The target is a CBS domain-containing protein, and the binder is a 93-residue minibinder.

Target sequence: MKVKDLPPGRLHSVDPRTSLADVARLMRRQDADSVAVMSEGRLVGIVTERDLVRAIADGVNPQQTGAEVIMSADPATVTADEDVDVVAVKMMALGIRHLPVVDDKGSPIGLLSAGDLIAVLERGRG
Starting binder: MSREEAARRLREEVREIFKALKKEYAGDEEIKRELEINKKNFENFDEIFFPILPDDDEEAYEEYKEILYEYFEDDDYTDFLLFLLVFWRRYRR

Predicted complex (target, then binder):
């Protein structure tokens, strides 16, 4: 089973200076638990719900702080041709729960979560 | 494929993935640090839990999930649940 065989989550993106408050509003509006940070057509980072929770706990002002301040910069990626099993091991090895899916030109085409993988792998079990 | 052979092949594949990621991200000190931490976590998991991986039946699976949940914090639980599910996909092939 390959990443391209999964229904990838929609790619939601913000620019690096988008406030954390606006990131949170986008996540709520789109029912998304992560967003890509894009600059000049390039993927430069990821912000997750967990990142937002940590920022709030650390006393960050969400209306005056941009996504680039808290994002995971230059994230690891996978391609649509990768085996789902390999991607699951990569998530464990990198200690991450969200991986951008890129095409053969490095352009982001989706965002894959550990929850997406668990759901698919558990369904294939039974 | 036997259960022992499936486990052996998956261990080797995991080691190769760690090696490949270390090479790919050699210029990123934060990723290098995470890889080293998670390699140690995998080695501990492999030593303790890999020899006692459950049979592929629903009762054994649910029991093993409970053990992982109680032994590991939420973040590590997700990692090892994914690993367990990958193991069963390989074993069943």

Both the structures and the outcomes below are computed: the labels "better" and "worse" come from predicted interfaces, not from measured affinities.

Trial 1 makes three edits to the starting design: E34R and K39L on helix 2, and D79G on helix 4. Together they are predicted to be advantageous, so all three are carried forward. E34 only grazes the target's A93 and L94; R34 stays near both and also reaches the target's I96. Position 39 has no steady contact before or after. D79 rests against the target's M92, while G79 has little left to touch it with. Nearby, the binder's T78 gains an H-bond to the target's R97, and L82 gains contact with M91. Taking an acidic group away from nonpolar M92 may help, but the trial cannot say which edit matters.

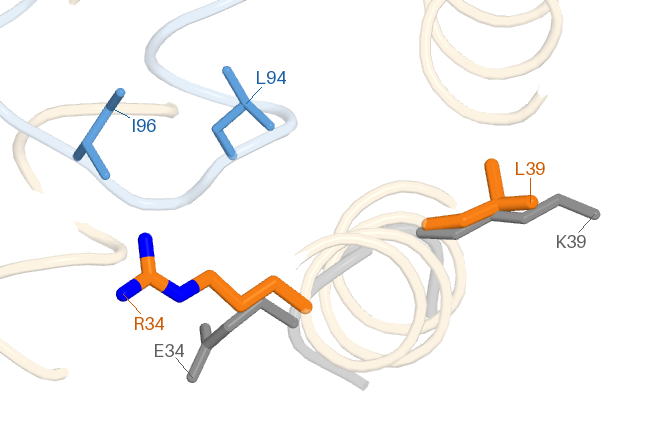
Close-up of E34R and K39L, with the old side chains in gray, the new ones in orange and the target's L94 and I96 in blue. Here and below, any dashes link polar atoms that lie close in one sampled model; the text goes by what most predictions agree on, which may be fewer bonds.

Trial 2 makes one edit to the incumbent, F83Y on helix 4. The modelled interface improves, and Y83 joins the incumbent. F83 lies against the target's M92, and so does Y83. The ring is kept and a polar hydroxyl is added, so this spot evidently accepts some polarity in the model. The listed contacts do not show where the gain comes from.

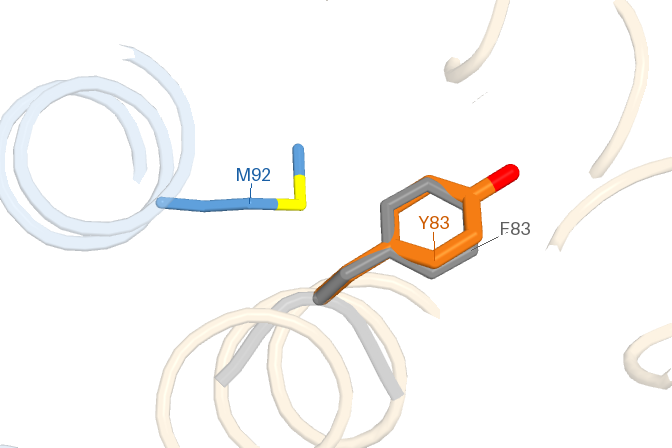
Close-up of F83Y beside the target's M92.

Trial 3 combines V14A on helix 1 with G79A and L85F on helix 4. The set is predicted to be strongly damaging, and the incumbent stays. V14 sits against the target's V89, which the smaller A14 only brushes. A79 regains contact with M92. L85 touches the target's I118, L121, E122 and R125; F85 keeps the first three but loses R125. The binder's F18 also picks up M92. Lost side-chain bulk at position 14 is a plausible contributor, though the three edits cannot be separated here.

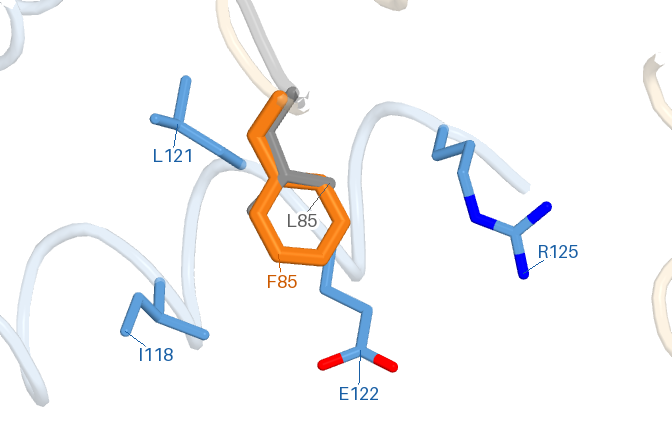
Close-up of L85F with the target's I118, L121, E122 and R125.

Trial 4 tests E13S and Y25F on helix 1 together with L82Q on helix 4. The combination is expected to reduce affinity greatly, and none of it is kept. E13 grazes the target's V86, and S13 has no steady contact. Y25 touches A76 and makes an H-bond to the backbone of T77; F25 keeps A76 but, lacking a hydroxyl, cannot make that bond. L82 lies among the target's A88, M91 and I118, and Q82 loses M91. A polar amide in such nonpolar surroundings probably costs something too, but the share of each edit is unknown.

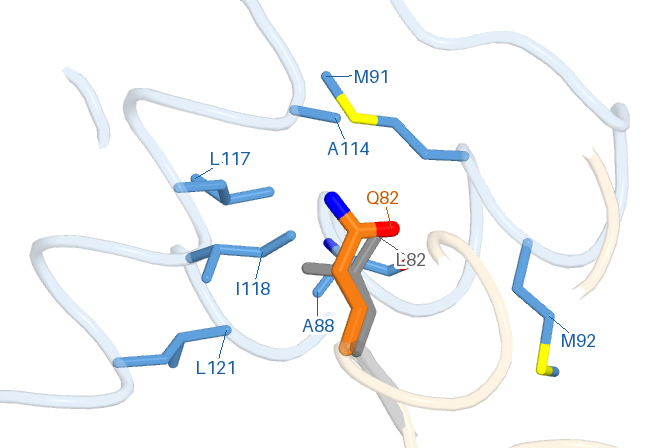
Close-up of L82Q with the target's A88, M91, M92, A114, L117, I118 and L121.

Trial 5 changes three contact residues at once: F42H on helix 2, and D75E and R90P on helix 4. The result is computed to be highly unfavorable, and the incumbent stands. Before the edits, F42 covers the target's M92, D75 forms salt bridges with R50 and R97, and R90 forms one with D85. Afterwards the model settles on no dependable arrangement, so there are no new contacts to compare. Proline is a poor fit within a helix, which may contribute, but the blame cannot be divided.

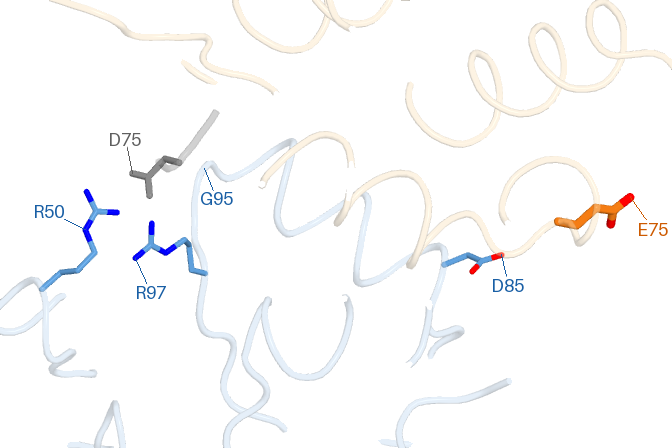
Close-up of D75E, with the variant laid onto the earlier design's pose and the target's R50, D85, G95 and R97 shown.

Trial 6 brings together I17L on helix 1, D56R in a loop and D74E on helix 4. It is predicted to be damaging, and the incumbent is retained. I17 touches the target's V86 and V89; L17 keeps V89, drops V86 and adds K90. Position 56 has no steady contact either way. E74 settles against R97, which D74 only skims. The binder's R92 makes an H-bond to the backbone of G124, while Y25 loses its bond to the backbone of T77. Isoleucine and leucine are equally nonpolar, so a difference in shape may matter at position 17, but the set does not isolate it.

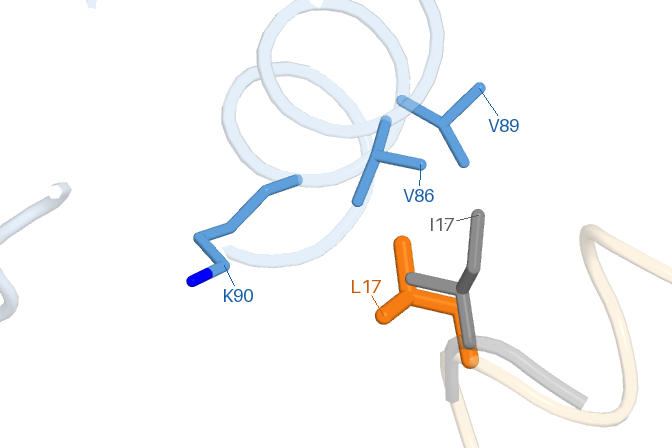
Close-up of I17L with the target's V86, V89 and K90.

Trial 7 is a single edit on helix 3, Y61I. It is predicted to be tolerated, with no clear change, and the incumbent is kept. Both Y61 and I61 rest against the target's R125. Around them, the binder's E58 loses its salt bridge with R125, and E62 comes close to the target's E122, which carries the same charge. Neither shift moves the prediction noticeably, which suggests that this edge of the interface carries little weight.

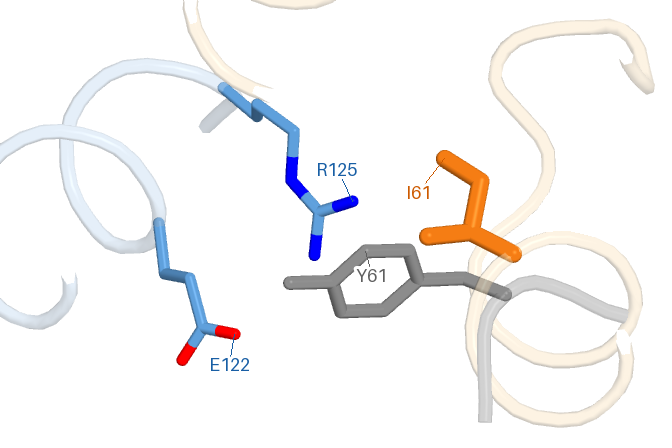
Close-up of Y61I with the target's E122 and R125.

Trial 8 edits helix 1 with F18Y. The modelled interface deteriorates, so F18 remains. The phenylalanine lies against the target's A93, and the tyrosine does the same. With the ring and the contact both retained, the added polar hydroxyl is the likely cost beside this nonpolar residue.

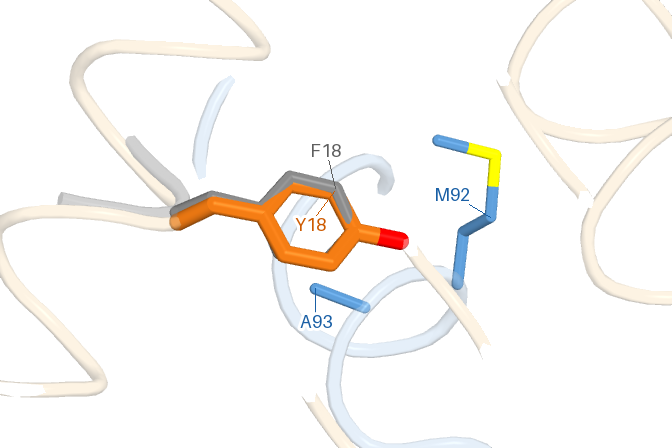
Close-up of F18Y with the target's M92 and A93.

Trial 9 returns to the same position with F18M. This, too, is computed to be unfavorable, and the incumbent does not change. M18 still touches A93, and it is as free of charge as phenylalanine, but it has no aromatic ring. Taken with the previous trial, this suggests that the position favors a side chain both aromatic and nonpolar.

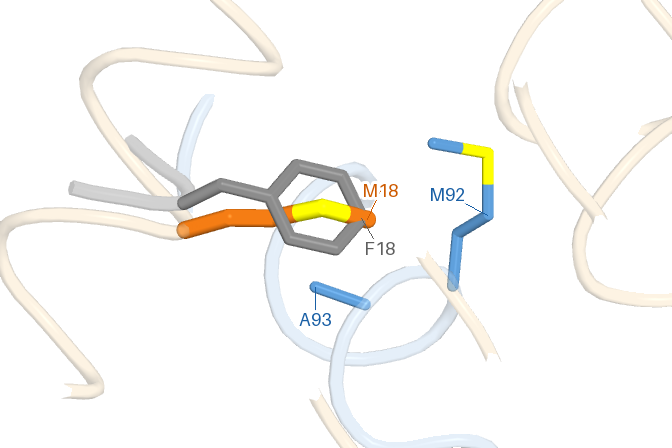
Close-up of F18M with the target's M92 and A93.

Trial 10 places an acid on helix 4 with T78E. It is expected to reduce affinity, and T78 stays. T78 rests against the target's R97. E78 forms a salt bridge with R97 and also touches the target's A114 and I118. On paper these are added contacts, yet the prediction worsens. One possible reason is that a charged group next to nonpolar A114 and I118 costs more than the salt bridge returns.

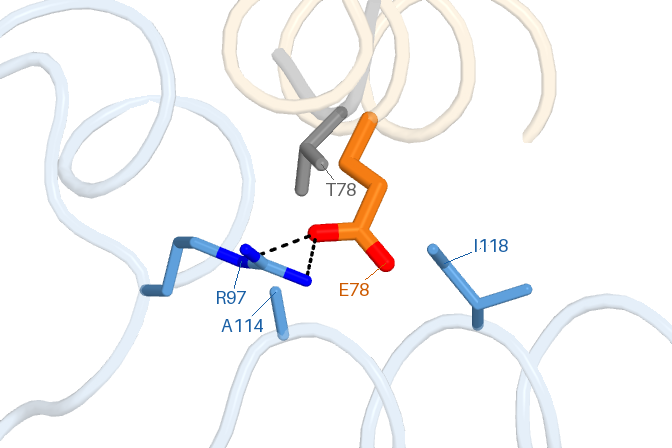
Close-up of T78E with the target's R97, A114 and I118.

Trial 11 joins F42M on helix 2, K65R on helix 3 and D75L on helix 4. The set is predicted to be damaging, and the incumbent holds. M42 keeps the contact with the target's M92. K65 has a salt bridge with E122, but R65 finds no steady partner despite its equal charge. D75 bridges R50 and R97, whereas uncharged L75 can bridge neither. The binder's F18 gains M92 and N38 gains an H-bond to the backbone of M92, while Y25 loses its bond at T77 and L35 loses L94. The lost salt bridges are a reasonable suspect, though not a proven one.

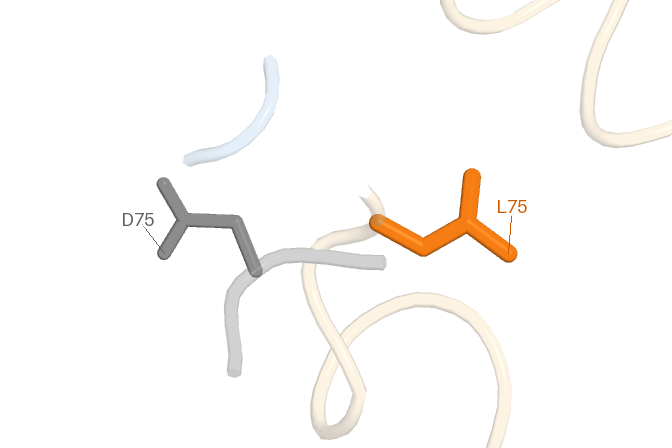
Close-up of D75L, with the old binder laid onto the new pose and no target residue close enough to be drawn.

Trial 12 changes P54K and D57G in a loop and Y61F on helix 3. The outcome is essentially neutral, so the incumbent is unchanged. Positions 54 and 57 have no steady contact before or after. Y61 touches the target's R125, and F61 does not. Elsewhere, the backbone of the binder's E73 makes H-bonds to R50 and R97, V86 gains the target's L121, and L82 loses I118. These gains and losses may offset one another. As with I61, changing Y61 brings no clear penalty.

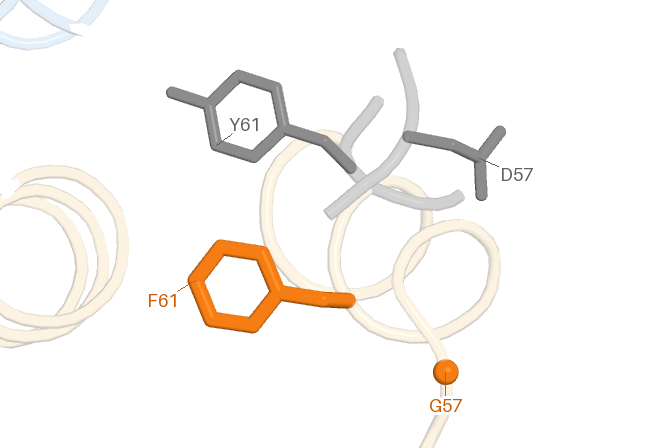
Close-up of Y61F and D57G, with the old binder laid onto the new pose and no target residue close enough to be drawn.

Trial 13 shortens an acid on helix 1 with E13D. It is predicted to be tolerated, leaving the incumbent in place. E13 only skims the target's V86, and D13 has no steady contact at all. The charge is the same and little contact was there to lose, which fits the flat result.

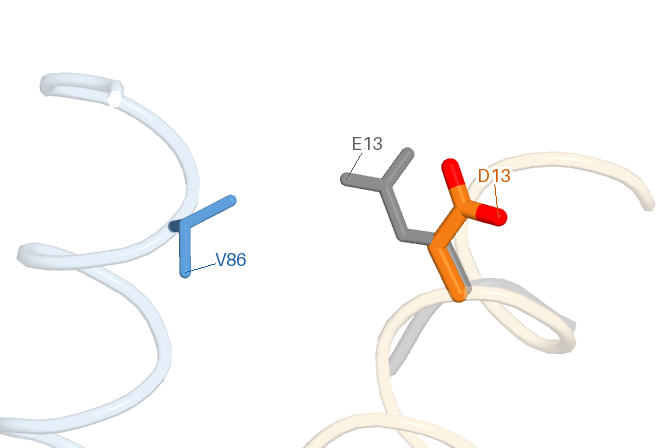
Close-up of E13D with the target's V86.

Trial 14 puts a charge on helix 1 with V14K. It is computed to be very unfavorable, and V14 is kept. V14 rests against the target's V89; K14 has no steady contact. The binder's L21 also loses L94, and Y25 loses its H-bond to the backbone of T77. A long, charged side chain is a poor match for nonpolar V89, which probably explains much of the drop.

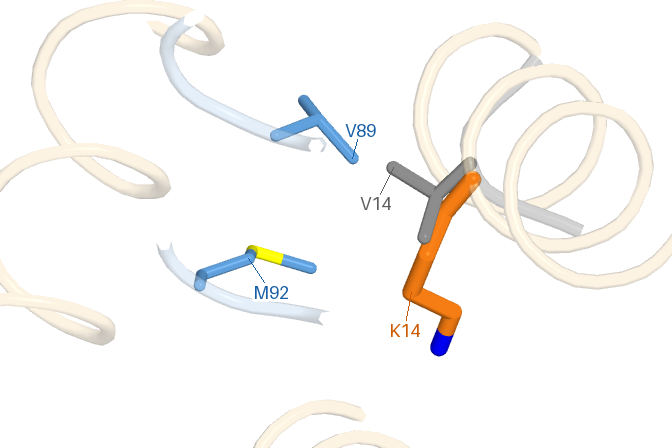
Close-up of V14K with the target's V89 and M92.

Trial 15 combines V14P on helix 1, N38D on helix 2 and R89M on helix 4. It is predicted to be severely damaging, and the incumbent remains. Beforehand, V14 touches V89, N38 touches A93 and makes an H-bond to its backbone, and R89 forms a salt bridge with the target's D85. The model gives no trustworthy placement for the variant, so the contacts cannot explain the result. R89M does remove the charge that pairs with D85, but its separate effect is not shown.

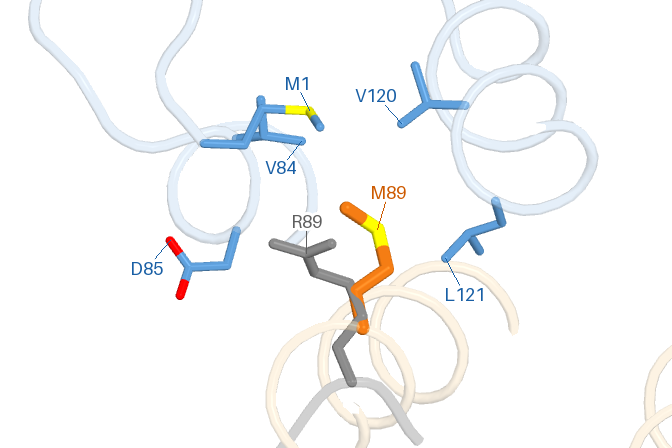
Close-up of R89M with the target's M1, V84, D85, V120 and L121.

Trial 16 isolates one of those edits, N38D on helix 2. Alone, it is still expected to reduce affinity greatly, and N38 stays. D38 keeps its contact with the target's A93 but loses the H-bond to that residue's backbone. The binder's L21 loses L94, Y25 loses its bond at T77, and D75 loses its salt bridge with R50, while F18 gains M92. Swapping a neutral amide for a negative charge of similar size seems to be what this spot cannot absorb.

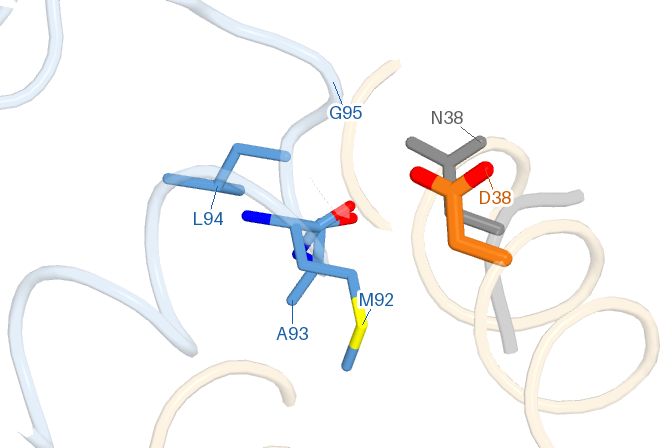
Close-up of N38D with the target's M92, A93, L94 and G95.

Trial 17 places an acid on helix 4 with L85E. It is predicted to be tolerated, with no clear change, and the incumbent continues. L85 touches I118, L121, E122 and R125. E85 keeps L121 and E122, loses I118 and forms a salt bridge with R125, though it also sits near the like charge of E122. The binder's E58 and Y61 both let go of R125, while V14 gains M92. The new salt bridge may roughly balance what is lost.

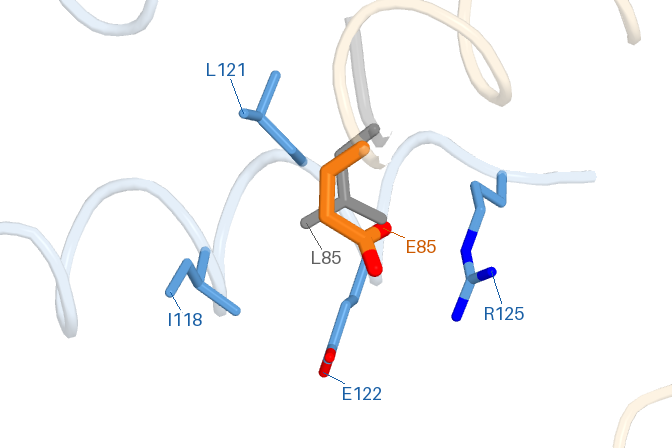
Close-up of L85E with the target's I118, L121, E122 and R125.

Trial 18 removes a charge from helix 4 with R90L. The edit is predicted to be damaging, and R90 is retained. R90 forms a salt bridge with the target's D85. L90 still touches D85 but cannot pair with its charge, which is the likely reason for the decline.

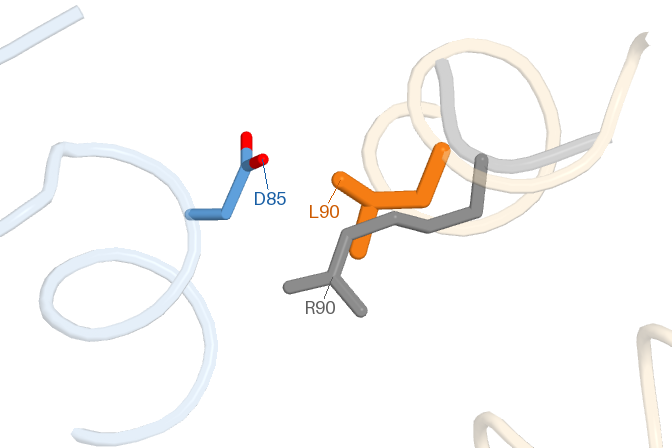
Close-up of R90L with the target's D85.

The overall best is therefore the incumbent set in trial 2, which carries E34R, K39L, D79G and F83Y. It is predicted to be far better than the starting design.

Final binder: MSREEAARRLREEVREIFKALKKEYAGDEEIKRRLEINLKNFENFDEIFFPILPDDDEEAYEEYKEILYEYFEDDDYTGFLLYLLVFWRRYRR

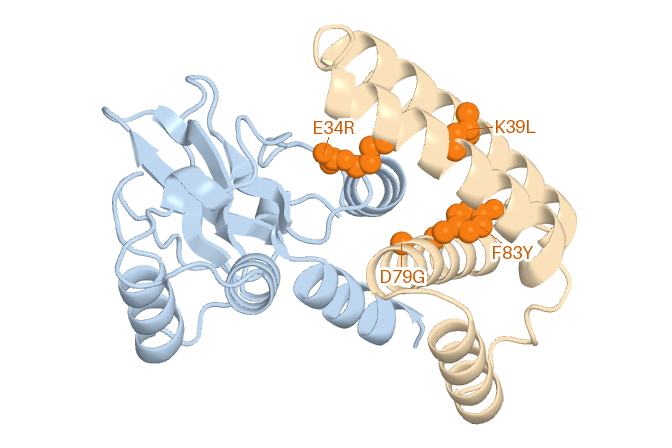
The whole final complex, with the target in pale blue, the binder in pale orange and the side chains that differ from the start as orange spheres.

For this target, the predictions favor a nonpolar core with charges matched around it. On helix 1, position 14 wants a nonpolar side chain against V89: lysine there is strongly unfavorable, and the sets containing alanine or proline also fare badly. Position 18 wants phenylalanine against A93, since both tyrosine and methionine are worse. On helix 2, N38 should stay a neutral amide that can bond to the backbone of A93; aspartate is strongly unfavorable even alone.

On helix 4, position 83 favors tyrosine over phenylalanine beside M92, so an added hydroxyl is not always a cost. R90 should keep its positive charge opposite D85. T78 is better left without an acid, even though an acid can reach R97. Less certain, because the edits were tested only in groups, are the values of D75 facing R50 and R97, of R89 facing D85, of a nonpolar residue at 82, and of the Y25 hydroxyl near T77.

Some positions look forgiving. Position 61 accepts isoleucine, and phenylalanine within a neutral set; E13 can become aspartate; L85 can become glutamate. What the predictions advise against is charge pressed onto V89, an acid beside the backbone of A93, and the loss of a positive charge facing D85. A longer list of contacts is not a sufficient guide, as T78E shows.